The starting design is a 122-residue nanobody resting against the helices of a HEAT repeat domain-containing protein from Candidatus Micrarchaeota.

Target sequence: MASPSNPILERLMLNAIKDPGELAEFAASHENPEVCKEALDKLMKMDLLEERKAALICSVVKKTSHEPVARHALGYCAVSTLPDNVKARMLRKALDEIKFESVRKEMEAWLKEHGY

Starting design: QVQLQESGGGLVQAGGSLRLSCAKSGRAFFDDPMGWFRQAPGKEREFVAAISSDGGSTNYADSVKGRFTILRDKGMNTAYLQMNSLEPEDTAVYYCAAQVGLKMKEEDVNFWGQGTQVTVSS

Computed backbone of the complex, before any changes:
């Protein structure tokens, strides 16, 4: 198990991942939240359909054990060009699985503000 | 929708100081850097400074290092740019920027302020 404070090893691990689904799983499960956020940034720069990016981001929100990672992933959902009803559907599916009360409250507030 | 509002621009003599503020409002769920870009007449917009969401990491363009300081208040919804030792070459419209991505780049900026004019007279 690599040390959380070994940035060279963590960069090598991240750079080796080329598949979007594997990158999302890495972002959802890696122990260092800053590396997880870097993985999300890499994922969002890939040439993928916006719907695919949103689905992968939502999977990270649901699975992560790091509140900062969940917020980072939700940020990408918020700035997505997808219609708000599509975003709302994805957030609602994730709502019961979110591990962070503060994040859940913000998701609920967003849904209410947009009529969902 | 996130909105950014700049303030603090104006006219100042060379060698003087100004402090710009940028207030972020709206719901976005994100842990975002904030930053400043500027655009002088006839030039492309250029990066000035950025600060991480927790205030712990800052980055500056070489042309402003040592003279400008970026700060972020409690609650992390307001960023400031303290500009000291101003030179006529600092004259520009200054834009507040916010983005989700960790590294502040113009092409990755998700939200822009409307801009505030800074004019440094010789």
């Amino acid at each position: 198990m690599a040390s959380p404070s070994n940035p060279i090893l963590e960069r090598l691990m991240l750079n080796a991942i080329k598949d979007p689904g594997e990158l999302a799983e890495f972002a959802a499960s890696h122990e260092n939240p800053e590396v997880c956020k870097e993985a999300l940034d890499k994922l969002m720069k890939m040439d993928l359909l916006e719907e695919r990016k949103a689905a992968l981001i939502c999977s990270v929100v649901k699975k992560t054990s790091h509140e900062p990672v969940a917020r980072h992933a939700l940020g990408y959902c918020a700035v997505s060009t997808l219609p708000d009803n599509v975003k709302a559907r994805m957030l609602r599916k994730a709502l019961d699985e979110i591990k962070f009360e503060s994040v859940r409250k913000e998701m609920e507030a967003w849904l209410k503000e947009h009529g969902y | 929708q996130v909105q950014l509002q700049e303030s603090g621009g104006g006219l100042v003599q060379a060698g003087g100081s100004l402090r710009l503020s940028c207030a972020k409002s709206g719901r976005a769920f994100f842990d975002d850097p904030m930053g400043w870009f500027r655009q002088a007449p006839g030039k492309e917009r250029e990066f000035v400074a950025a600060i991480s969401s927790d205030g712990g990491s800052t980055n500056y363009a070489d042309s402003v290092k040592g003279r400008f300081t970026i700060l972020r208040d409690k609650g992390m919804n307001t960023a400031y740019l303290q500009m000291n030792s101003l030179e006529p070459e600092d004259t520009a419209v200054y834009y507040c920027a916010a983005q989700v991505g960790l590294k502040m780049k113009e092409e990755d900026v998700n939200f822009w302020g409307q801009g505030t004019q800074v004019t440094v007279s010789s």

Two binder loops make the contacts. In CDR1, Arg27, Phe29 and Phe30 lie along a patch running from the target's Leu74 and Gly75 to its Trp110, while Asp31 pairs with target Lys37. CDR3 reaches from target Val79 across to the charged residues around target Asp41 and Lys45. Numbering is sequential along each chain and follows no antibody scheme.

All structures and binding changes here are computed predictions, not experimental observations. Each new design is compared with the working design, the best so far.

## Design 1: positions 28 and 108

Q: What happens with alanine 28 to lysine and aspartate 108 to serine?

A: Predicted binding is greatly reduced, and the model cannot place the binder reliably. Ala28 has no steady contact, but Asp108 forms a salt bridge with target Lys45. Neutral serine cannot supply that charge, which may explain the loss.

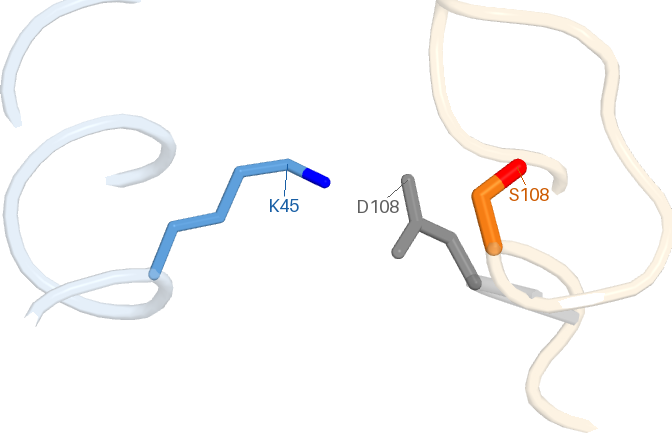
Aspartate 108 to serine near target Lys45, overlaid on the earlier pose, with the old side chain gray, the new one orange and target residues blue. Each close-up shows one of several predicted models, with close polar atoms joined by dashes; a bond that most other predictions lack is treated as absent in the text.

## Design 2: positions 30 and 111

Q: How do phenylalanine 30 to tyrosine and phenylalanine 111 to valine fare?

A: They bring a large predicted loss and an uncertain pose. The original rings sit against target Gly75 and Val79, respectively. Tyrosine adds a polar hydroxyl and valine has less reach, so either could disturb this nonpolar packing.

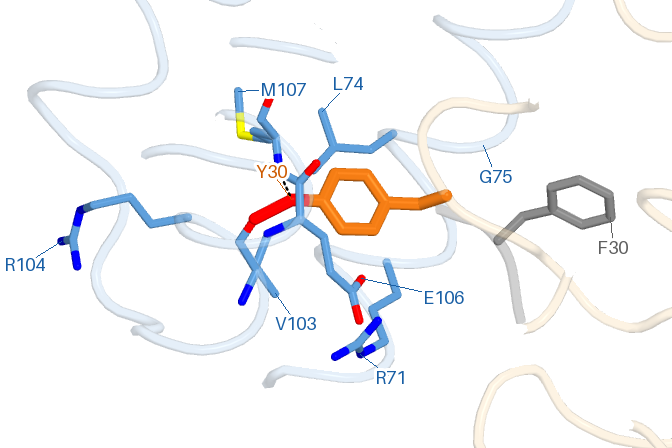
Phenylalanine 30 to tyrosine, with target Arg71, Leu74, Gly75 and Met107.

## Design 3: positions 102 and 111

Q: What about leucine 102 to proline with phenylalanine 111 to methionine?

A: Predicted binding is sharply reduced, with no dependable pose. Leu102 nestles against target Lys37, Glu38 and His72, and its backbone hydrogen-bonds to target Asp41. Proline lacks a backbone NH, so it probably forfeits that bond. Methionine also removes the ring beside target Val79.

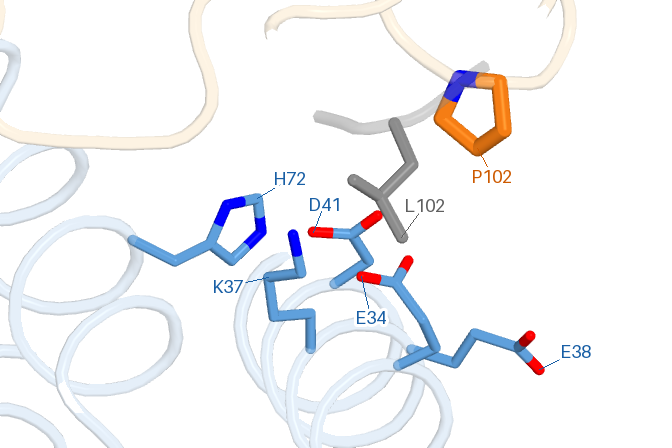
Leucine 102 to proline, overlaid on the earlier pose, with target Lys37, Glu38, Asp41 and His72.

## Design 4: positions 31 and 101

Q: What follows from aspartate 31 to proline and glycine 101 to proline?

A: The predicted loss is large, and the binder's placement is doubtful. Asp31's salt bridge to target Lys37 cannot survive the swap. Gly101 only grazes target Asp41, His72 and Tyr76, but proline restricts the backbone and might reshape either loop.

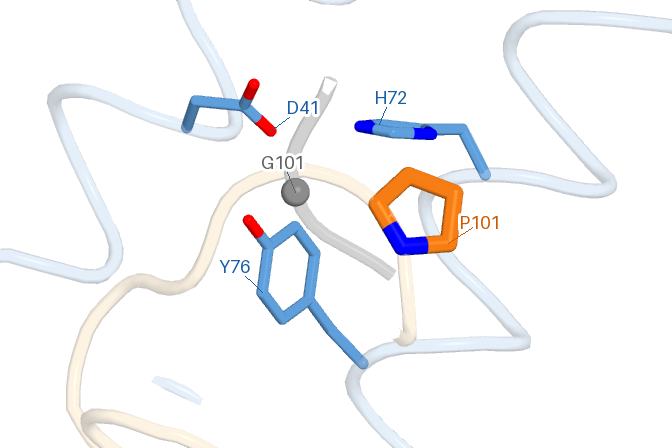
Glycine 101 to proline, overlaid on the earlier pose, with target Asp41, His72 and Tyr76.

## Design 5: positions 101 and 102

Q: How does glycine 101 to tryptophan work with leucine 102 to valine?

A: Predicted binding is much reduced, and no reliable pose emerges. Tryptophan may be too bulky where Gly101 skims the target, while valine may fall short of Leu102's contacts with target Lys37, Glu38 and His72.

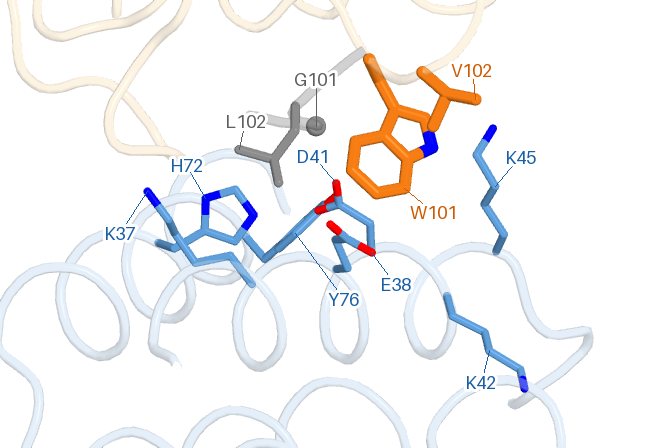
Glycine 101 to tryptophan and leucine 102 to valine, overlaid on the earlier pose, with target Lys37, Glu38, Asp41, His72 and Tyr76.

## Design 6: positions 27 and 29

Q: What comes of arginine 27 to isoleucine and phenylalanine 29 to tyrosine?

A: A large predicted loss, with the pose unresolved. Isoleucine cannot reproduce Arg27's salt bridge to target Glu113. Phe29 sits among target Leu74, Glu106, Met107 and Trp110, a mostly nonpolar setting that may not suit a hydroxyl.

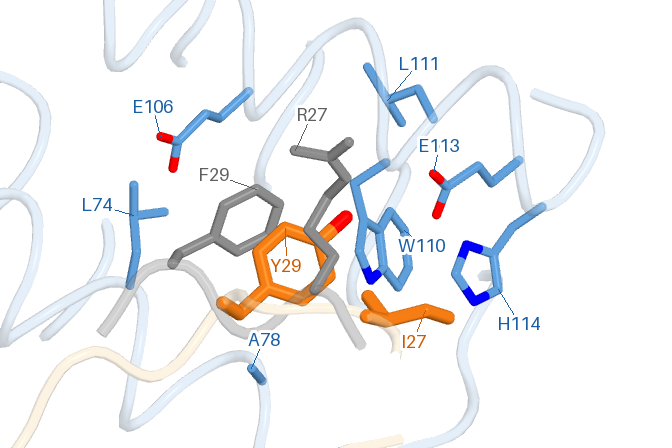
Arginine 27 to isoleucine and phenylalanine 29 to tyrosine, overlaid on the earlier pose, with target Leu74, Trp110 and Glu113.

## Design 7: positions 102 and 105

Q: And leucine 102 to glycine with lysine 105 to glycine?

A: Predicted binding is heavily reduced, leaving no trustworthy pose. Removing Lys105 should ease its repulsion with target Lys45. Any such benefit is apparently outweighed, perhaps by the loss of Leu102's packing or by a floppier loop.

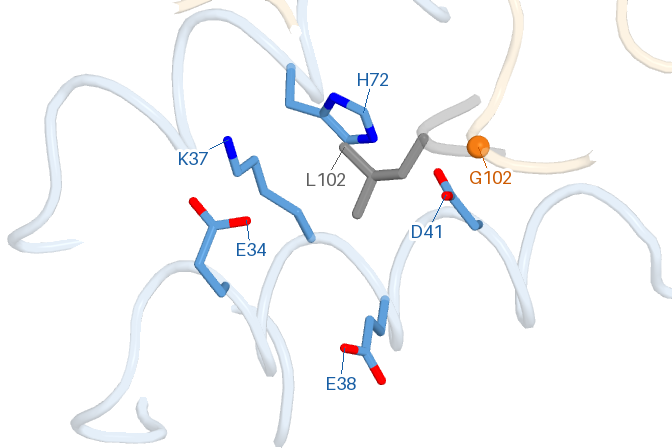
Leucine 102 to glycine, overlaid on the earlier pose, with target Lys37, Glu38, Asp41 and His72.

## Design 8: positions 27 and 29

Q: Where do arginine 27 to valine and phenylalanine 29 to methionine lead?

A: To a steep predicted loss and an uncertain placement. Valine has no charge to offer target Glu113. Methionine is hydrophobic, but may not match Phe29's flat ring against target Leu74 and Trp110.

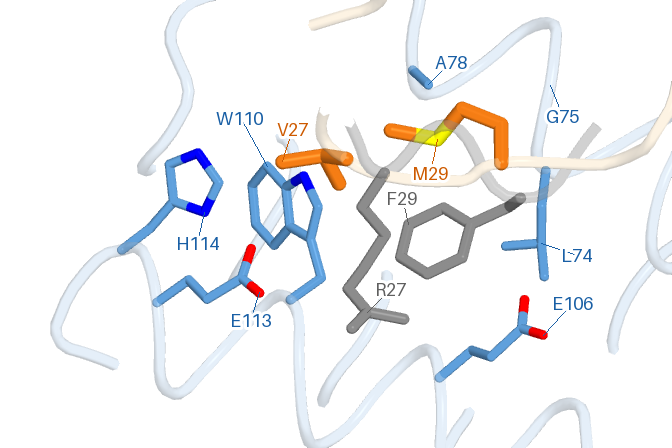
Arginine 27 to valine and phenylalanine 29 to methionine, overlaid on the earlier pose, with target Leu74, Trp110 and Glu113.

## Design 9: positions 30 and 100

Q: What do phenylalanine 30 to tryptophan and valine 100 to phenylalanine do?

A: Predicted binding is greatly reduced, and the pose is unreliable. Phe30 and Val100 both touch target Gly75, with Val100 also meeting target Tyr76 and Val79. Enlarging both may crowd this spot, though either swap alone could behave differently.

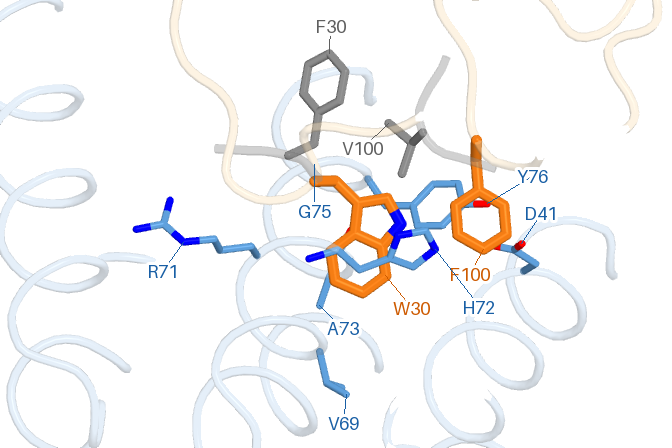
Phenylalanine 30 to tryptophan and valine 100 to phenylalanine, overlaid on the earlier pose, with target His72, Gly75 and Tyr76.

## Design 10: positions 101 and 108

Q: How about glycine 101 to tyrosine and aspartate 108 to tryptophan?

A: The model predicts a large loss and settles on no convincing pose. Tyrosine may not fit the space Gly101 occupies beside target His72 and Tyr76, and tryptophan gives up Asp108's charge pairing with target Lys45.

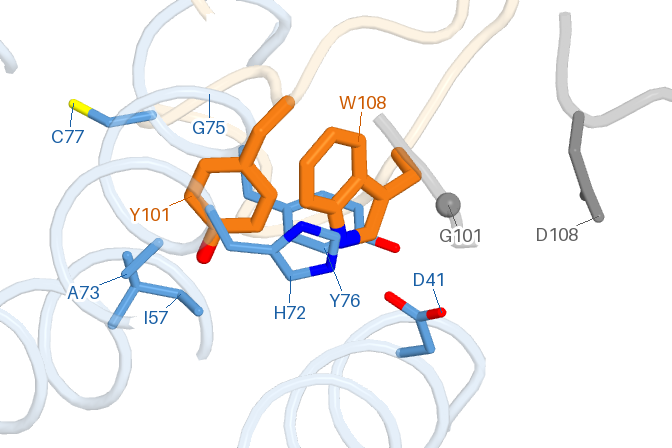
Glycine 101 to tyrosine and aspartate 108 to tryptophan, overlaid on the earlier pose, with target Asp41, His72 and Tyr76.

## Design 11: positions 29 and 110

Q: What if phenylalanine 29 to tyrosine accompanies asparagine 110 to glycine?

A: Predicted binding is far reduced, with the placement in doubt. Glycine removes the side chain that Asn110 rests on target Val79. Both designs carrying Tyr29 show losses, which casts suspicion on its hydroxyl, although neither isolates it.

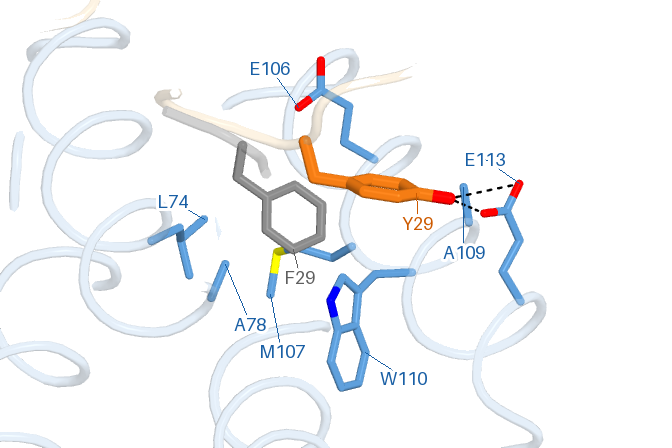
Phenylalanine 29 to tyrosine, with target Leu74, Glu106, Met107 and Trp110.

## Design 12: positions 31 and 110

Q: What results from aspartate 31 to glutamate and asparagine 110 to leucine?

A: A large predicted loss, without a credible pose. Glutamate keeps the charge that pairs with target Lys37, and leucine could in principle suit target Val79. The old contacts do not readily explain this result.

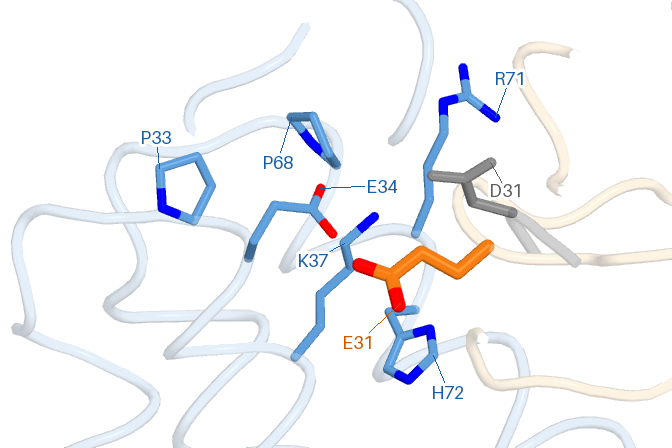
Aspartate 31 to glutamate, overlaid on the earlier pose, with target Glu34, Lys37, Arg71 and His72.

## Design 13: positions 27 and 28

Q: How do arginine 27 to leucine and alanine 28 to glycine turn out?

A: Predicted binding is strongly reduced, and the pose is unclear. Leucine might still cover target Ala109 and Trp110, as Arg27 does, but cannot form a salt bridge with target Glu113. Glycine may also loosen CDR1.

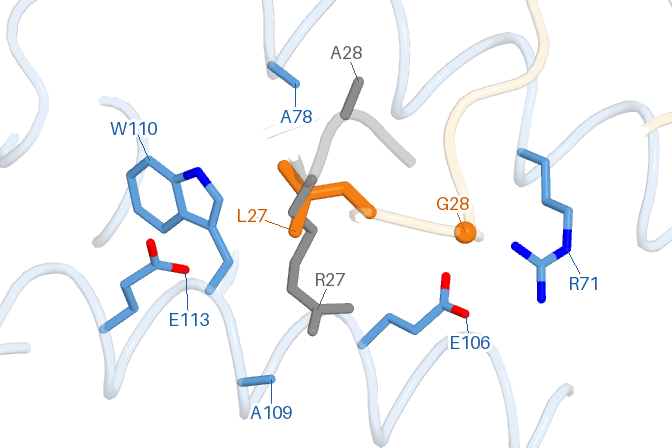
Arginine 27 to leucine and alanine 28 to glycine, with target Ala109, Trp110 and Glu113.

## Design 14: positions 27 and 31

Q: What is the effect of arginine 27 to lysine and aspartate 31 to glutamate?

A: The predicted loss is large, and the binder cannot be placed with confidence. Both swaps preserve charge, so the salt bridges to target Glu113 and Lys37 may also depend on side-chain length and shape. The starting design remains the working design.

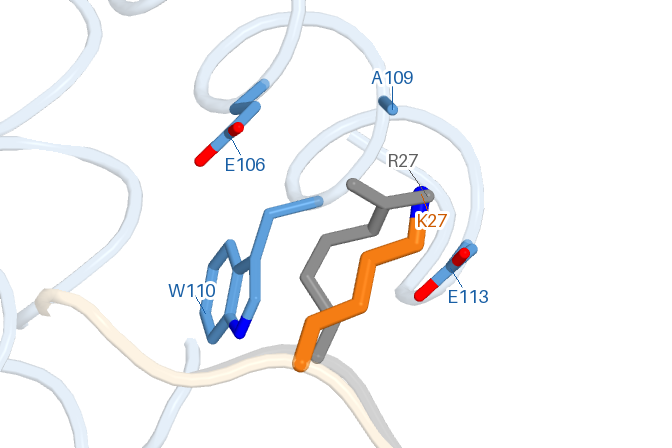
Arginine 27 to lysine, overlaid on the earlier pose, with target Ala109, Trp110 and Glu113.

## Design 15: positions 28 and 33

Q: What happens with alanine 28 to phenylalanine and proline 33 to threonine?

A: Predicted binding is greatly improved. Neither position touches the target steadily, before or after. Nearby, Phe30 gains contact with target Ala78, while Arg27 stops leaning on target Trp110. The swaps may let CDR1 settle differently, but their separate contributions are unknown. Both carry forward into the new working design.

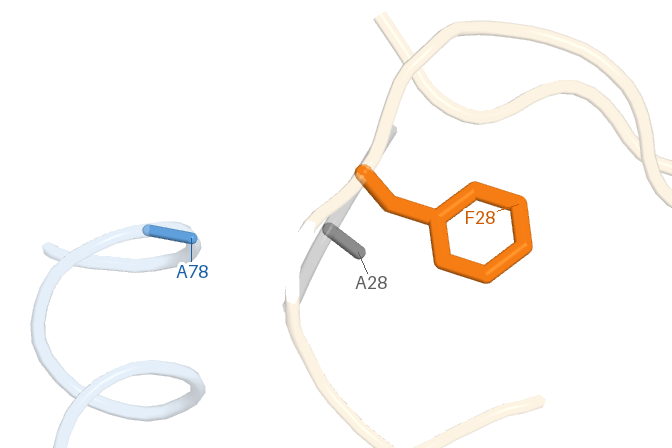
Alanine 28 to phenylalanine, with target Ala78.

## Design 16: positions 30 and 101

Q: How do phenylalanine 30 to tryptophan and glycine 101 to alanine fare?

A: They give a clear predicted gain, and both are kept. Trp30 retains Phe30's contacts with target Gly75, Ala78 and Val79 and adds target Trp110. Ala101 brushes target Asp41 and Tyr76 but no longer His72. The broader ring plausibly helps, though alanine may contribute. Trp30's showing in design 9 may therefore reflect its Phe100 partner or the earlier CDR1.

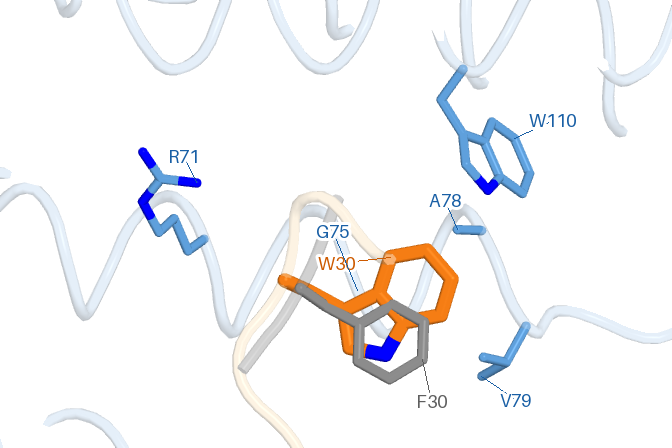
Phenylalanine 30 to tryptophan, with target Gly75, Ala78, Val79 and Trp110.

## What this target wants

Design 16 is the best overall. It carries Phe28, Trp30, Thr33 and Ala101, with a confidently modelled interface and predicted binding far improved over the start.

Final design: QVQLQESGGGLVQAGGSLRLSCAKSGRFFWDDTMGWFRQAPGKEREFVAAISSDGGSTNYADSVKGRFTILRDKGMNTAYLQMNSLEPEDTAVYYCAAQVALKMKEEDVNFWGQGTQVTVSS

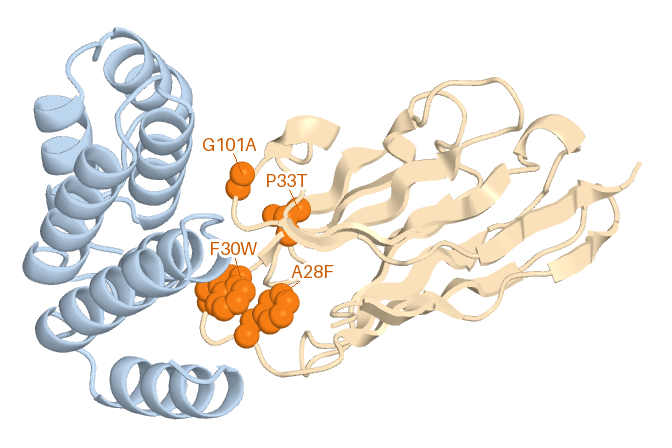
The whole final complex, with the target pale blue, the binder pale orange and side chains that differ from the start as orange spheres.

Every swap comes in a pair, so single-position preferences are inferences. In CDR1, the predictions favor aromatic rings on the target's Leu74, Gly75, Ala78 and Trp110: Phe29, whose backbone also hydrogen-bonds to target Arg71, and Trp30. Phe28 and Thr33 may support them indirectly. In CDR3, they favor compact Val100, a small residue at 101, and Leu102 with its backbone bond to target Asp41, while Asn110 and Phe111 cover target Val79.

Two salt bridges persist, from Arg27 to target Glu113 and from Asp108 to target Lys45. Asp31's bridge is absent from the final interface, and Lys105 still sits near a like charge. The predictions argue against replacing Arg27, Phe29 or Asp108, shortening Leu102, putting proline at 101 or 102, and crowding 100 or 101 with large rings.